The target was a DUF4404 domain-containing protein from Chloroflexota.

Target sequence: MDTGNLNKLLEQLQDEIRNTKVVDERGAELLRTLDDDIHTLLEKSTEYPDLVARTDFQRLEEAFYHFEATHPKLTVLISRLMESLNNVGI

Starting nanobody, numbered sequentially along the chain: DVQLQESGGGLVQAGGSLRLSCAASGSISSFKYMGWWRQAPGKEREFVARIDSGGGTRLADSVKGRFTISIDSAENTLALQMNRLKPEDTAVYYCFAIEGLPYWGQGTQVTVSS

In silico complex, binder last:
């Protein structure tokens, strides 16, 4: 509903991903996949419903689980993205 | 929608104990997992503990041995038992759950005086 806030959130998440350092292979794969999804969403803003339809929320959940103990800022941003894309949780 | 309500926060002296509870709408046993996060003044929100649908638990290193997370099926609540509290544990504690989507409670203040 508020596309300006979504774009700010996507930019914040992209910046956080770029500054995230991981040493494990699974974490690196999760970050790469998230970066690709966010990049696509930022490039195709008129296709927000298409991104939600194509991006499995399970992938966002897996990243949440993976980073919750070591990267709390990234994790909170992921949860905000899930809420914003679903337009619910308010 | 899932609604989460925390209780049990307050002021306690260092070395003391508090028990936080989180009531959830619907049956707590149906959630993928639930947990606790906290945010101290001027700091980022951080993970404290979670319990998943299989009963497995995880705690942050800073609270291992002092905090215990559990589910009270009779009360349909998530609990966080906090023992040997330190001033560094002072924060707003948030209940959190995943049921399709993540849900955050409004938070309860815990203040540990030295």
């Amino acid at each position: 509903m508020d596309t300006g806030n979504l774009n700010k959130l996507l930019e914040q998440l992209q910046d956080e991903i770029r500054n995230t350092k991981v040493v494990d292979e699974r974490g690196a794969e999760l970050l790469r996949t998230l970066d690709d999804d966010i990049h696509t969403l930022l490039e195709k803003s008129t296709e927000y419903p298409d991104l939600v339809a194509r991006t499995d929320f399970q992938r966002l959940e897996e990243a949440f689980y993976h980073f919750e103990a070591t990267h709390p800022k990234l994790t909170v941003l992921i949860s905000r993205l899930m809420e914003s894309l679903n337009n619910v949780g308010i | 929608d899932v609604q989460l309500q925390e209780s049990g926060g307050g002021l306690v002296q260092a070395g003391g104990s508090l028990r936080l509870s989180c009531a959830a709408s619907g049956s707590i046993s149906s959630f993928k997992y639930m947990g606790w996060w906290r945010q101290a003044p001027g700091k980022e929100r951080e993970f404290v503990a979670r319990i998943d649908s299989g009963g497995g638990t995880r705690l942050a290193d800073s609270v291992k041995g002092r905090f215990t997370i559990s589910i009270d099926s009779a009360e349909n609540t998530l609990a966080l038992q906090m023992n040997r509290l330190k001033p560094e544990d002072t924060a707003v504690y948030y209940c959190f759950a995943i049921e399709g989507l993540p849900y955050w409670g409004q938070g309860t203040q815990v203040t540990v005086s030295s």

All structures and outcomes described here were predicted by computation, and none was checked by experiment.

The first candidate carried Lys32→Tyr + Pro102→Ser. In the binder, Lys32 of CDR1 had formed a salt bridge with target Glu61 and touched Tyr65, while Pro102 of CDR3 had rested against target Ser79 and Met82. Predicted affinity decreased sharply, so the starting design remained the template, the best design so far. No reliable binding arrangement emerged to explain the loss.

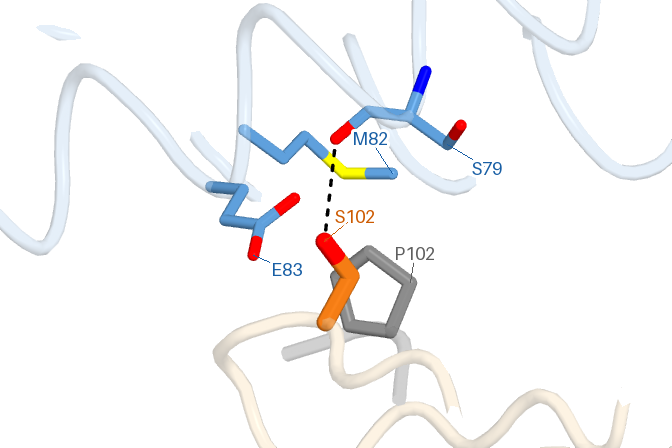
Pro102→Ser near target Ser79, Met82 and Glu83, with the old side chain in gray, the new one in orange and target residues in blue. Each close-up shows one of several predicted models, with close polar atoms joined by dashes; the discussion ignores those that don't recur across predictions.

Tyr33→Val + Pro102→Asn replaced the same proline and a CDR1 ring that lay against target Phe64 and Tyr65. The predicted effect was strongly negative. The binder could not be placed with confidence, although removing both rings plausibly cost it nonpolar contact.

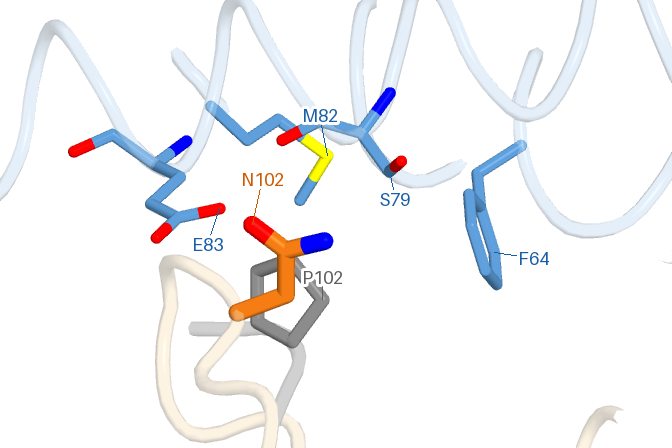
Pro102→Asn beside target Phe64, Ser79, Met82 and Glu83.

Lys32→Ser + Tyr33→Arg altered the CDR1 residues facing target Glu61, Phe64 and Tyr65. Predicted binding was essentially unchanged, and the template was kept. Ser32 made no lasting contact, Arg33 touched target Tyr65, and binder Arg58 lost its salt bridge to target Glu68. This tolerance suggested that neither original CDR1 side chain was indispensable.

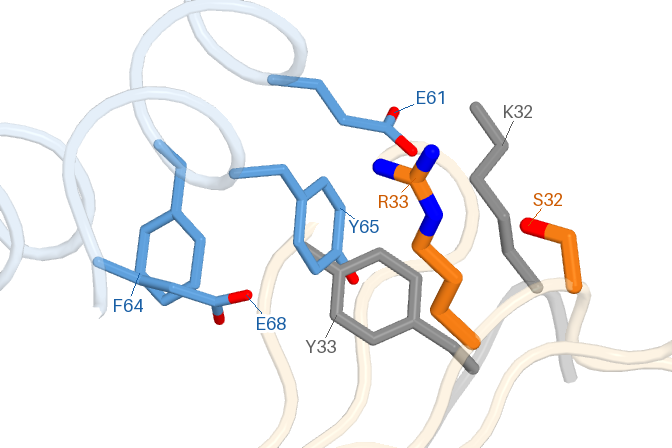
Lys32→Ser + Tyr33→Arg with target Glu61, Phe64, Tyr65 and Glu68.

Arg50→Asn + Phe96→Leu changed a CDR2 arginine paired with target Glu68 and a CDR3 ring touching target Phe64. The combination was predicted to be harmful. Leu96 still reached Phe64, but Asn50 offered Glu68 only a neutral hydrogen bond, and framework contacts with target Lys73 and Val76 disappeared. Weaker charge pairing may have contributed.

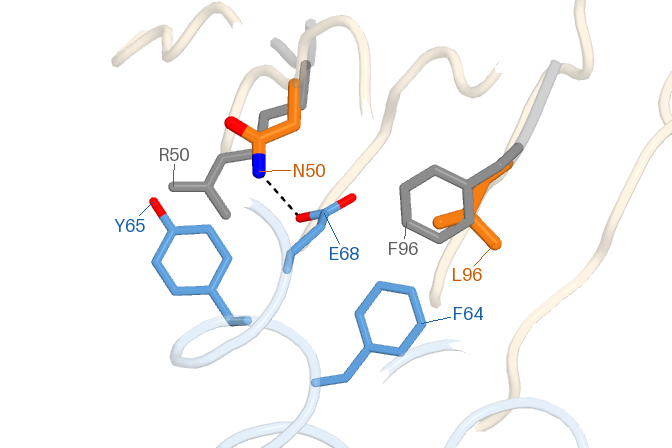
Arg50→Asn + Phe96→Leu near target Phe64, Tyr65 and Glu68.

Arg58→Leu + Ile98→Leu + Pro102→Phe replaced the other CDR2 arginine paired with target Glu68, a CDR3 isoleucine touching target Glu61, Phe64 and Tyr65, and the proline. A large predicted loss followed. No dependable complex was obtained, leaving the missing charge and the bulk at binder position 102 as possible causes.

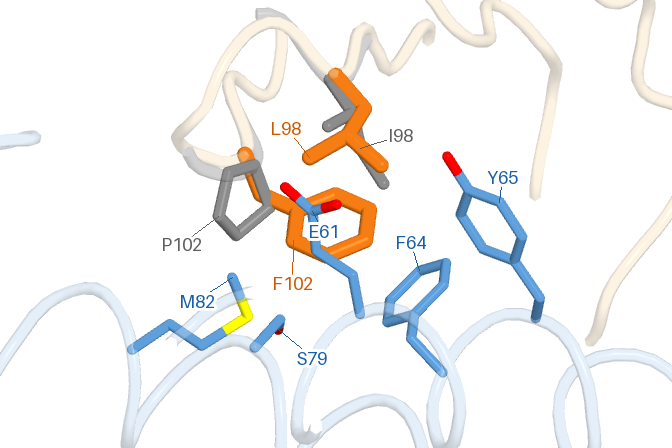
Ile98→Leu + Pro102→Phe overlaid on the template's pose, with target Glu61, Phe64, Tyr65, Ser79 and Met82.

Ile98→Leu + Gly100→Arg + Leu101→Arg lay wholly within CDR3, where Gly100 had grazed target Glu61 and Met82, and Leu101 had contacted target Phe57 and Asn86. Predicted affinity increased, and this candidate became the template. Arg101 formed a salt bridge with target Glu83 and still touched Asn86, whereas Arg100 found no steady partner and Leu98 kept only the contact with target Glu61. Added positive charge probably suited this acidic surface, though no single change could be credited.

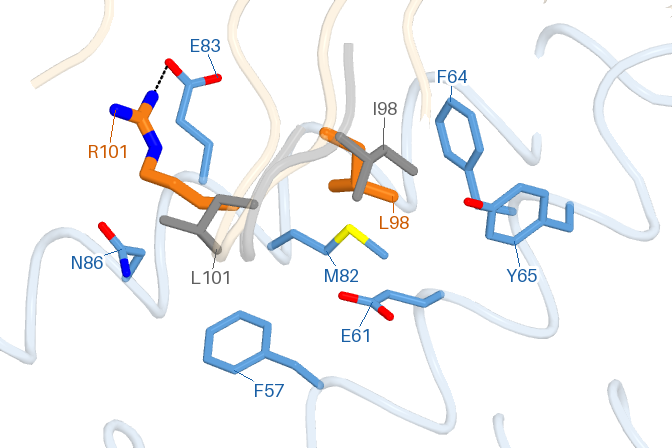
Ile98→Leu + Leu101→Arg amid target residues including Phe57, Glu61, Glu83 and Asn86.

Lys32→Ser + Pro102→Gly was made on the new template, where the lysine paired with target Glu61 and the proline met target Ser79, Met82 and Glu83. Predicted binding was reduced. Ser32 hydrogen-bonded to Glu61, Gly102 only skimmed the surface, and binder Arg101 lost its salt bridge. New contacts from binder Phe96, Leu98 and Trp104 apparently did not compensate.

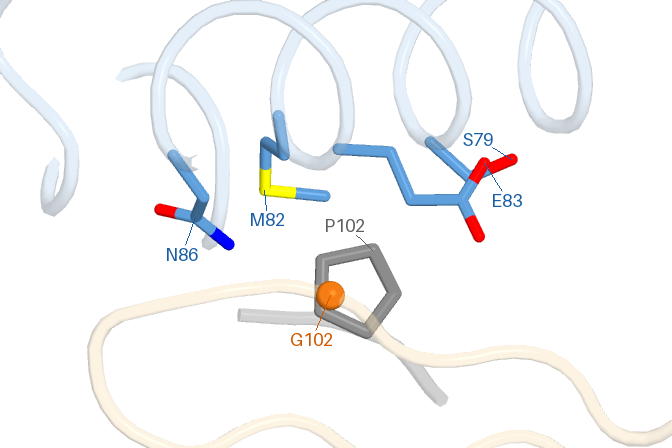
Pro102→Gly with target Ser79, Met82, Glu83 and Asn86.

Arg50→Met + Pro102→His exchanged the proline together with an arginine that now touched target Tyr65 as well as Glu68. The candidate was predicted to be very harmful. It gave no trustworthy pose, but methionine could not have kept the salt bridge, and histidine may have crowded the target helix.

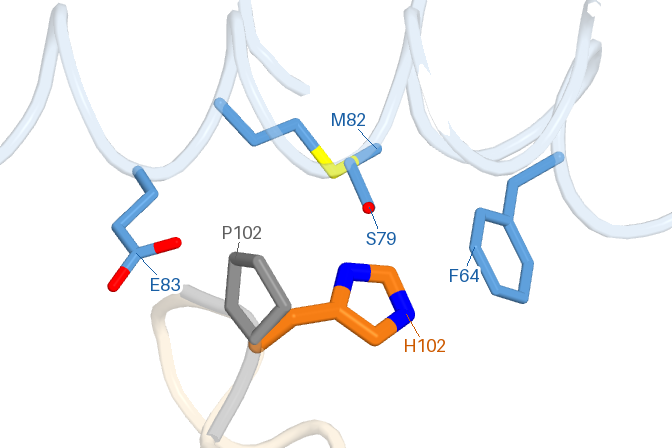
Pro102→His superimposed on the template's pose, near target Phe64, Ser79, Met82 and Glu83.

Arg50→Tyr + Arg101→Tyr + Pro102→Lys replaced the proline and the arginines paired with target Glu68 and Glu83. Predicted affinity decreased greatly. The binding geometry was left uncertain; conceivably, a lysine at a largely nonpolar contact could not make up for the charges removed.

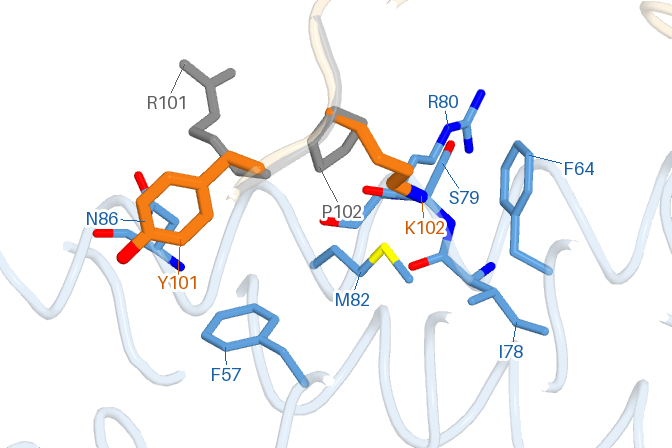
Arg101→Tyr + Pro102→Lys overlaid on the template's pose, with target residues including Phe57, Phe64, Ser79, Met82 and Asn86.

Arg50→His + Leu98→His + Arg101→His placed histidines where the binder had met target Glu68, Glu61 and Glu83, respectively. The predicted effect was negative. Each histidine still reached its glutamate, but none formed a salt bridge, and binder Tyr33 lost the hydrogen bond to Glu68 that it made in the template. Being mostly neutral, histidine was probably a poor substitute for arginine.

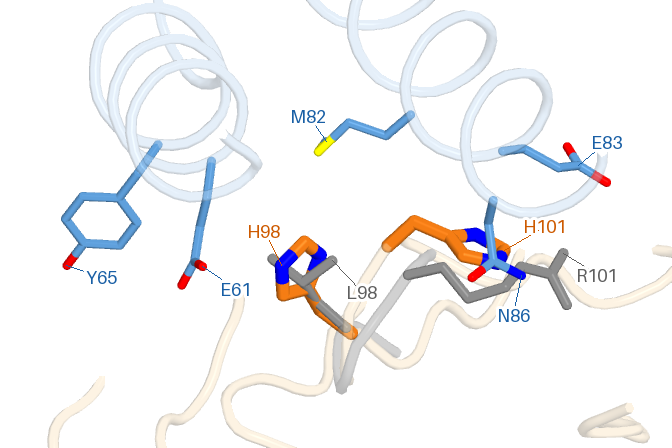
Leu98→His + Arg101→His beside target Glu61, Tyr65, Met82, Glu83 and Asn86.

Arg50→Gly + Pro102→Ile changed the residues facing target Tyr65 and Glu68 on one helix and Ser79, Met82 and Glu83 on the other. Predicted binding was greatly reduced. Without a credible complex, the deleted arginine side chain and the branched isoleucine both remained possible causes.

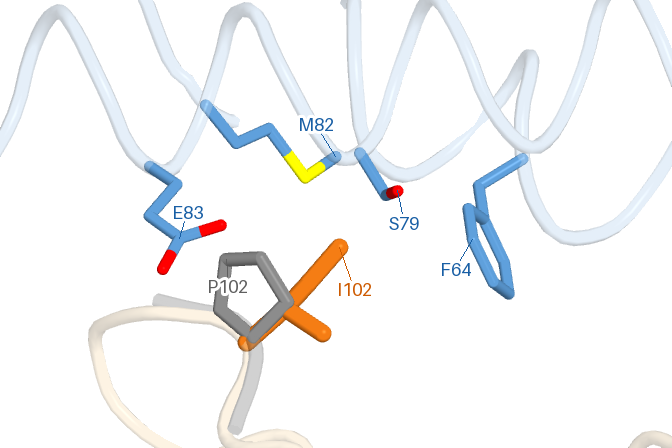
Pro102→Ile placed on the template's pose, near target Phe64, Ser79, Met82 and Glu83.

Arg101→Ser + Pro102→Leu altered neighbours that together covered target Ser79, Met82, Glu83 and Asn86. The result was a large predicted loss. Ser101 kept only Asn86, while Leu102 lay against target Phe64, Ser79 and Met82. Binder Tyr33 and Arg58 both lost their bonds to target Glu68, suggesting that the disturbance spread beyond CDR3.

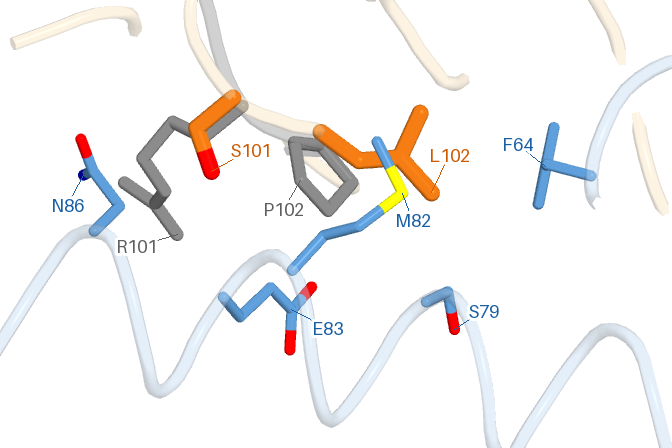
Arg101→Ser + Pro102→Leu with target Phe64, Ser79, Met82, Glu83 and Asn86.

Phe96→Tyr + Arg101→Glu added a hydroxyl to the ring touching target Phe64 and reversed the charge facing target Glu83. Predicted affinity decreased. Tyr96 and Glu101 hydrogen-bonded to target Glu68 and Asn86, respectively, but binder Tyr33 let go of Glu68. Repulsion between Glu101 and target Glu83 may have outweighed the new bonds.

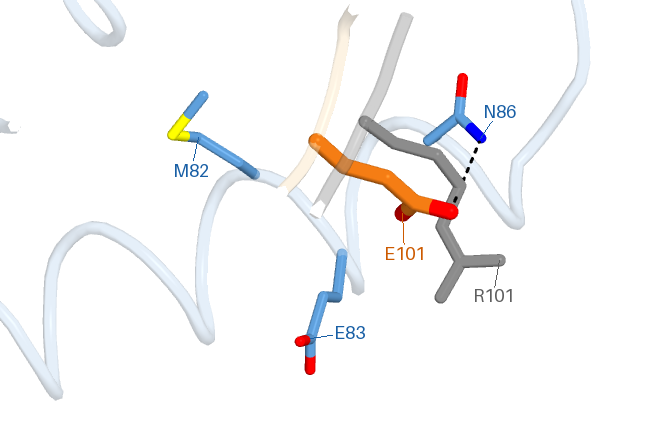
Arg101→Glu near target Met82, Glu83 and Asn86.

Phe96→Met + Leu98→Tyr changed the CDR3 residues touching target Phe64 and Glu61. The pair was predicted to be harmful. Tyr98 spread across target Glu61, Phe64 and Met82, but Met96 made only glancing contact, and binder Tyr33 again lost target Glu68. A ring at binder position 98 seemingly could not replace the one at 96.

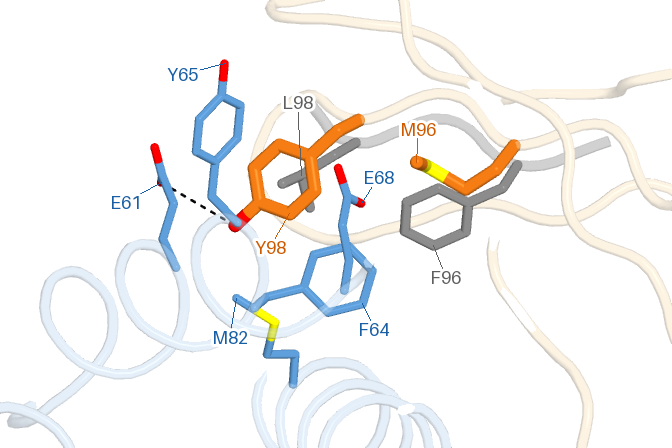
Phe96→Met + Leu98→Tyr among target Glu61, Phe64, Tyr65, Glu68 and Met82.

Arg50→Gly + Arg58→Leu replaced both CDR2 arginines that formed salt bridges with target Glu68. The predicted effect was severely negative. No convincing pose was found, consistent with these charges helping to anchor the binder.

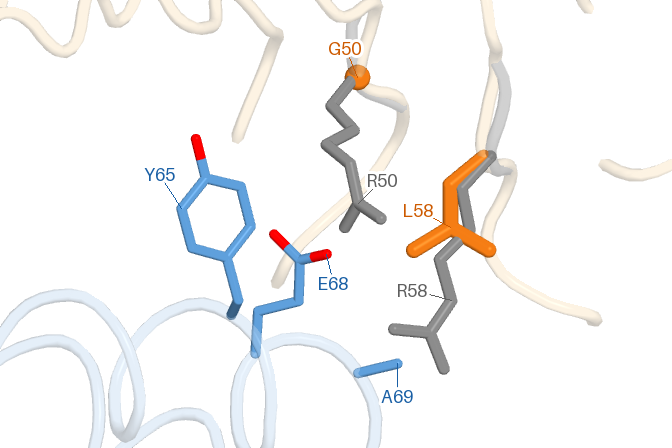
Arg50→Gly + Arg58→Leu overlaid on the template's pose, with target Tyr65, Glu68 and Ala69.

Lys32→Ser + Tyr33→Phe + Leu98→Ile changed the lysine and leucine contacting target Glu61 and the tyrosine hydrogen-bonded to target Glu68. Predicted binding was reduced. Phe33 stayed against target Phe64 and Tyr65, and Ile98 reached Phe64, but the bond to Glu68 was gone and Ser32 gave Glu61 only a hydrogen bond. The weaker polar contacts were a plausible cause.

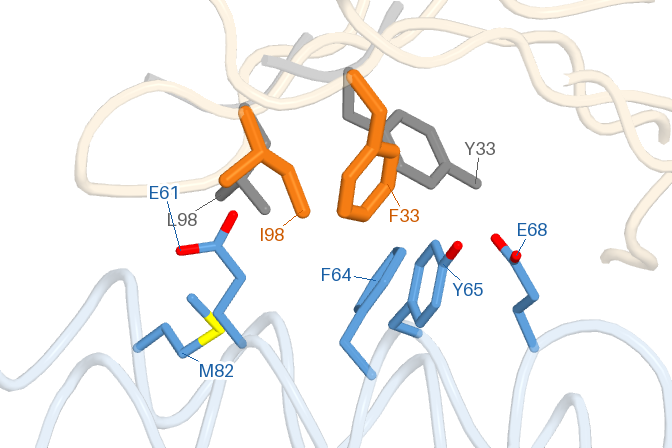
Tyr33→Phe + Leu98→Ile beside target Glu61, Phe64, Tyr65, Glu68 and Met82.

Arg50→Lys + Phe96→Val + Leu98→Phe altered binder contacts with target Glu68, Phe64 and Glu61, respectively. Predicted affinity decreased steeply. The complex was too uncertain to show why, but keeping a positive charge at binder position 50 was not sufficient in this combination.

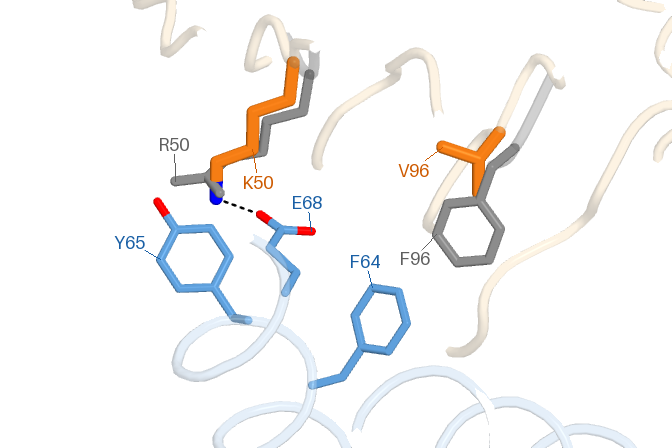
Arg50→Lys + Phe96→Val near target Phe64, Tyr65 and Glu68.

Leu98→Ile + Pro102→Gly replaced the leucine touching target Glu61 and the proline against target Ser79, Met82 and Glu83. Predicted binding was improved, and the candidate became the template. Ile98 now met Met82, Gly102 formed a main-chain hydrogen bond with the backbone of that methionine, and binder Phe96 and Trp104 engaged Ser79, although binder Arg101 lost its salt bridge. Glycine, which is flexible and has the backbone NH that proline lacks, may have let the loop settle against the helix. Each change had earlier appeared in a predicted loss alongside Lys32→Ser, so their value seemed to depend on context.

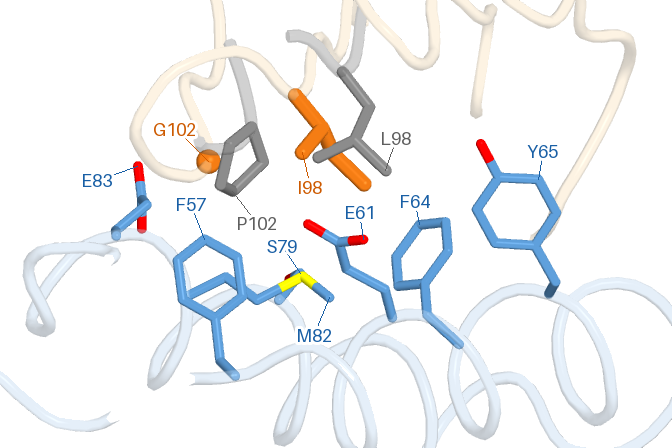
Leu98→Ile + Pro102→Gly amid target residues including Glu61, Phe64, Ser79, Met82 and Glu83.

Lys32→Ser + Arg101→Asp changed the lysine bonded to target Glu61 and Tyr65 and the arginine that now touched target Glu83 and hydrogen-bonded to Asn86. The outcome was a predicted loss. The binder adopted a different pose, with Ser32 brushing target Ser79 and Asp101 grazing target Val76 and Arg80. The shift toward negative charge may have disfavored the original acidic site.

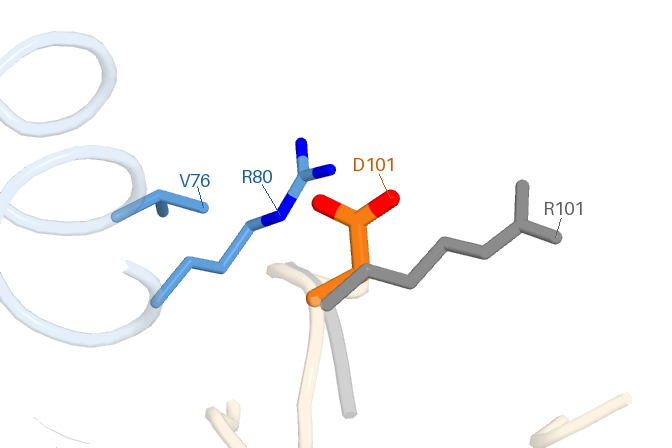
Arg101→Asp near target Val76 and Arg80, with the template laid onto the candidate's pose.

The best design overall was therefore the template produced by Leu98→Ile + Pro102→Gly. Because position 98 had reverted, it differed from the start by Gly100→Arg + Leu101→Arg + Pro102→Gly. Its predicted binding was greatly improved over the start, and its interface was modelled with moderate confidence.

Final sequence: DVQLQESGGGLVQAGGSLRLSCAASGSISSFKYMGWWRQAPGKEREFVARIDSGGGTRLADSVKGRFTISIDSAENTLALQMNRLKPEDTAVYYCFAIERRGYWGQGTQVTVSS

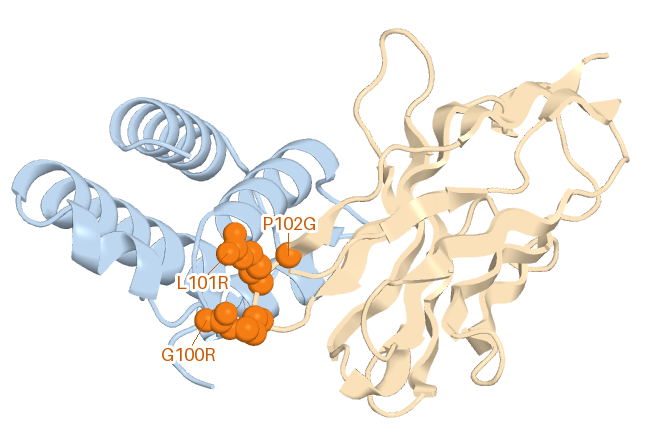
The whole final complex, with the target in pale blue, the binder in pale orange and side chains that differ from the start as orange spheres.

Taken together, the predictions favored positive charge facing the target's glutamates and aromatic rings against its Phe64 and Tyr65, although every candidate combined changes and individual roles remained inferences. Target Glu68 was best served by binder Arg50 and Arg58, supported by the Tyr33 hydroxyl. Binder Phe96 was preferred against target Phe64, and Lys32 opposite target Glu61, though serine there was predicted to be harmless alongside Arg33. Framework residues Trp37, Glu44, Arg45, Phe47 and Trp104 also carried the interface but were never varied.

In CDR3, the predictions favored Ile98 together with Gly102 against target Met82, and Arg101 beside target Glu83 and Asn86, even without a salt bridge. Binder Arg100 bonded to target Asn87 through the backbones, leaving its side chain's role unclear. The predictions argued against replacing binder Arg50 or Phe96, against neutral or acidic residues at 101, and especially against the residues other than proline or glycine tried at 102, each of which accompanied a large predicted loss.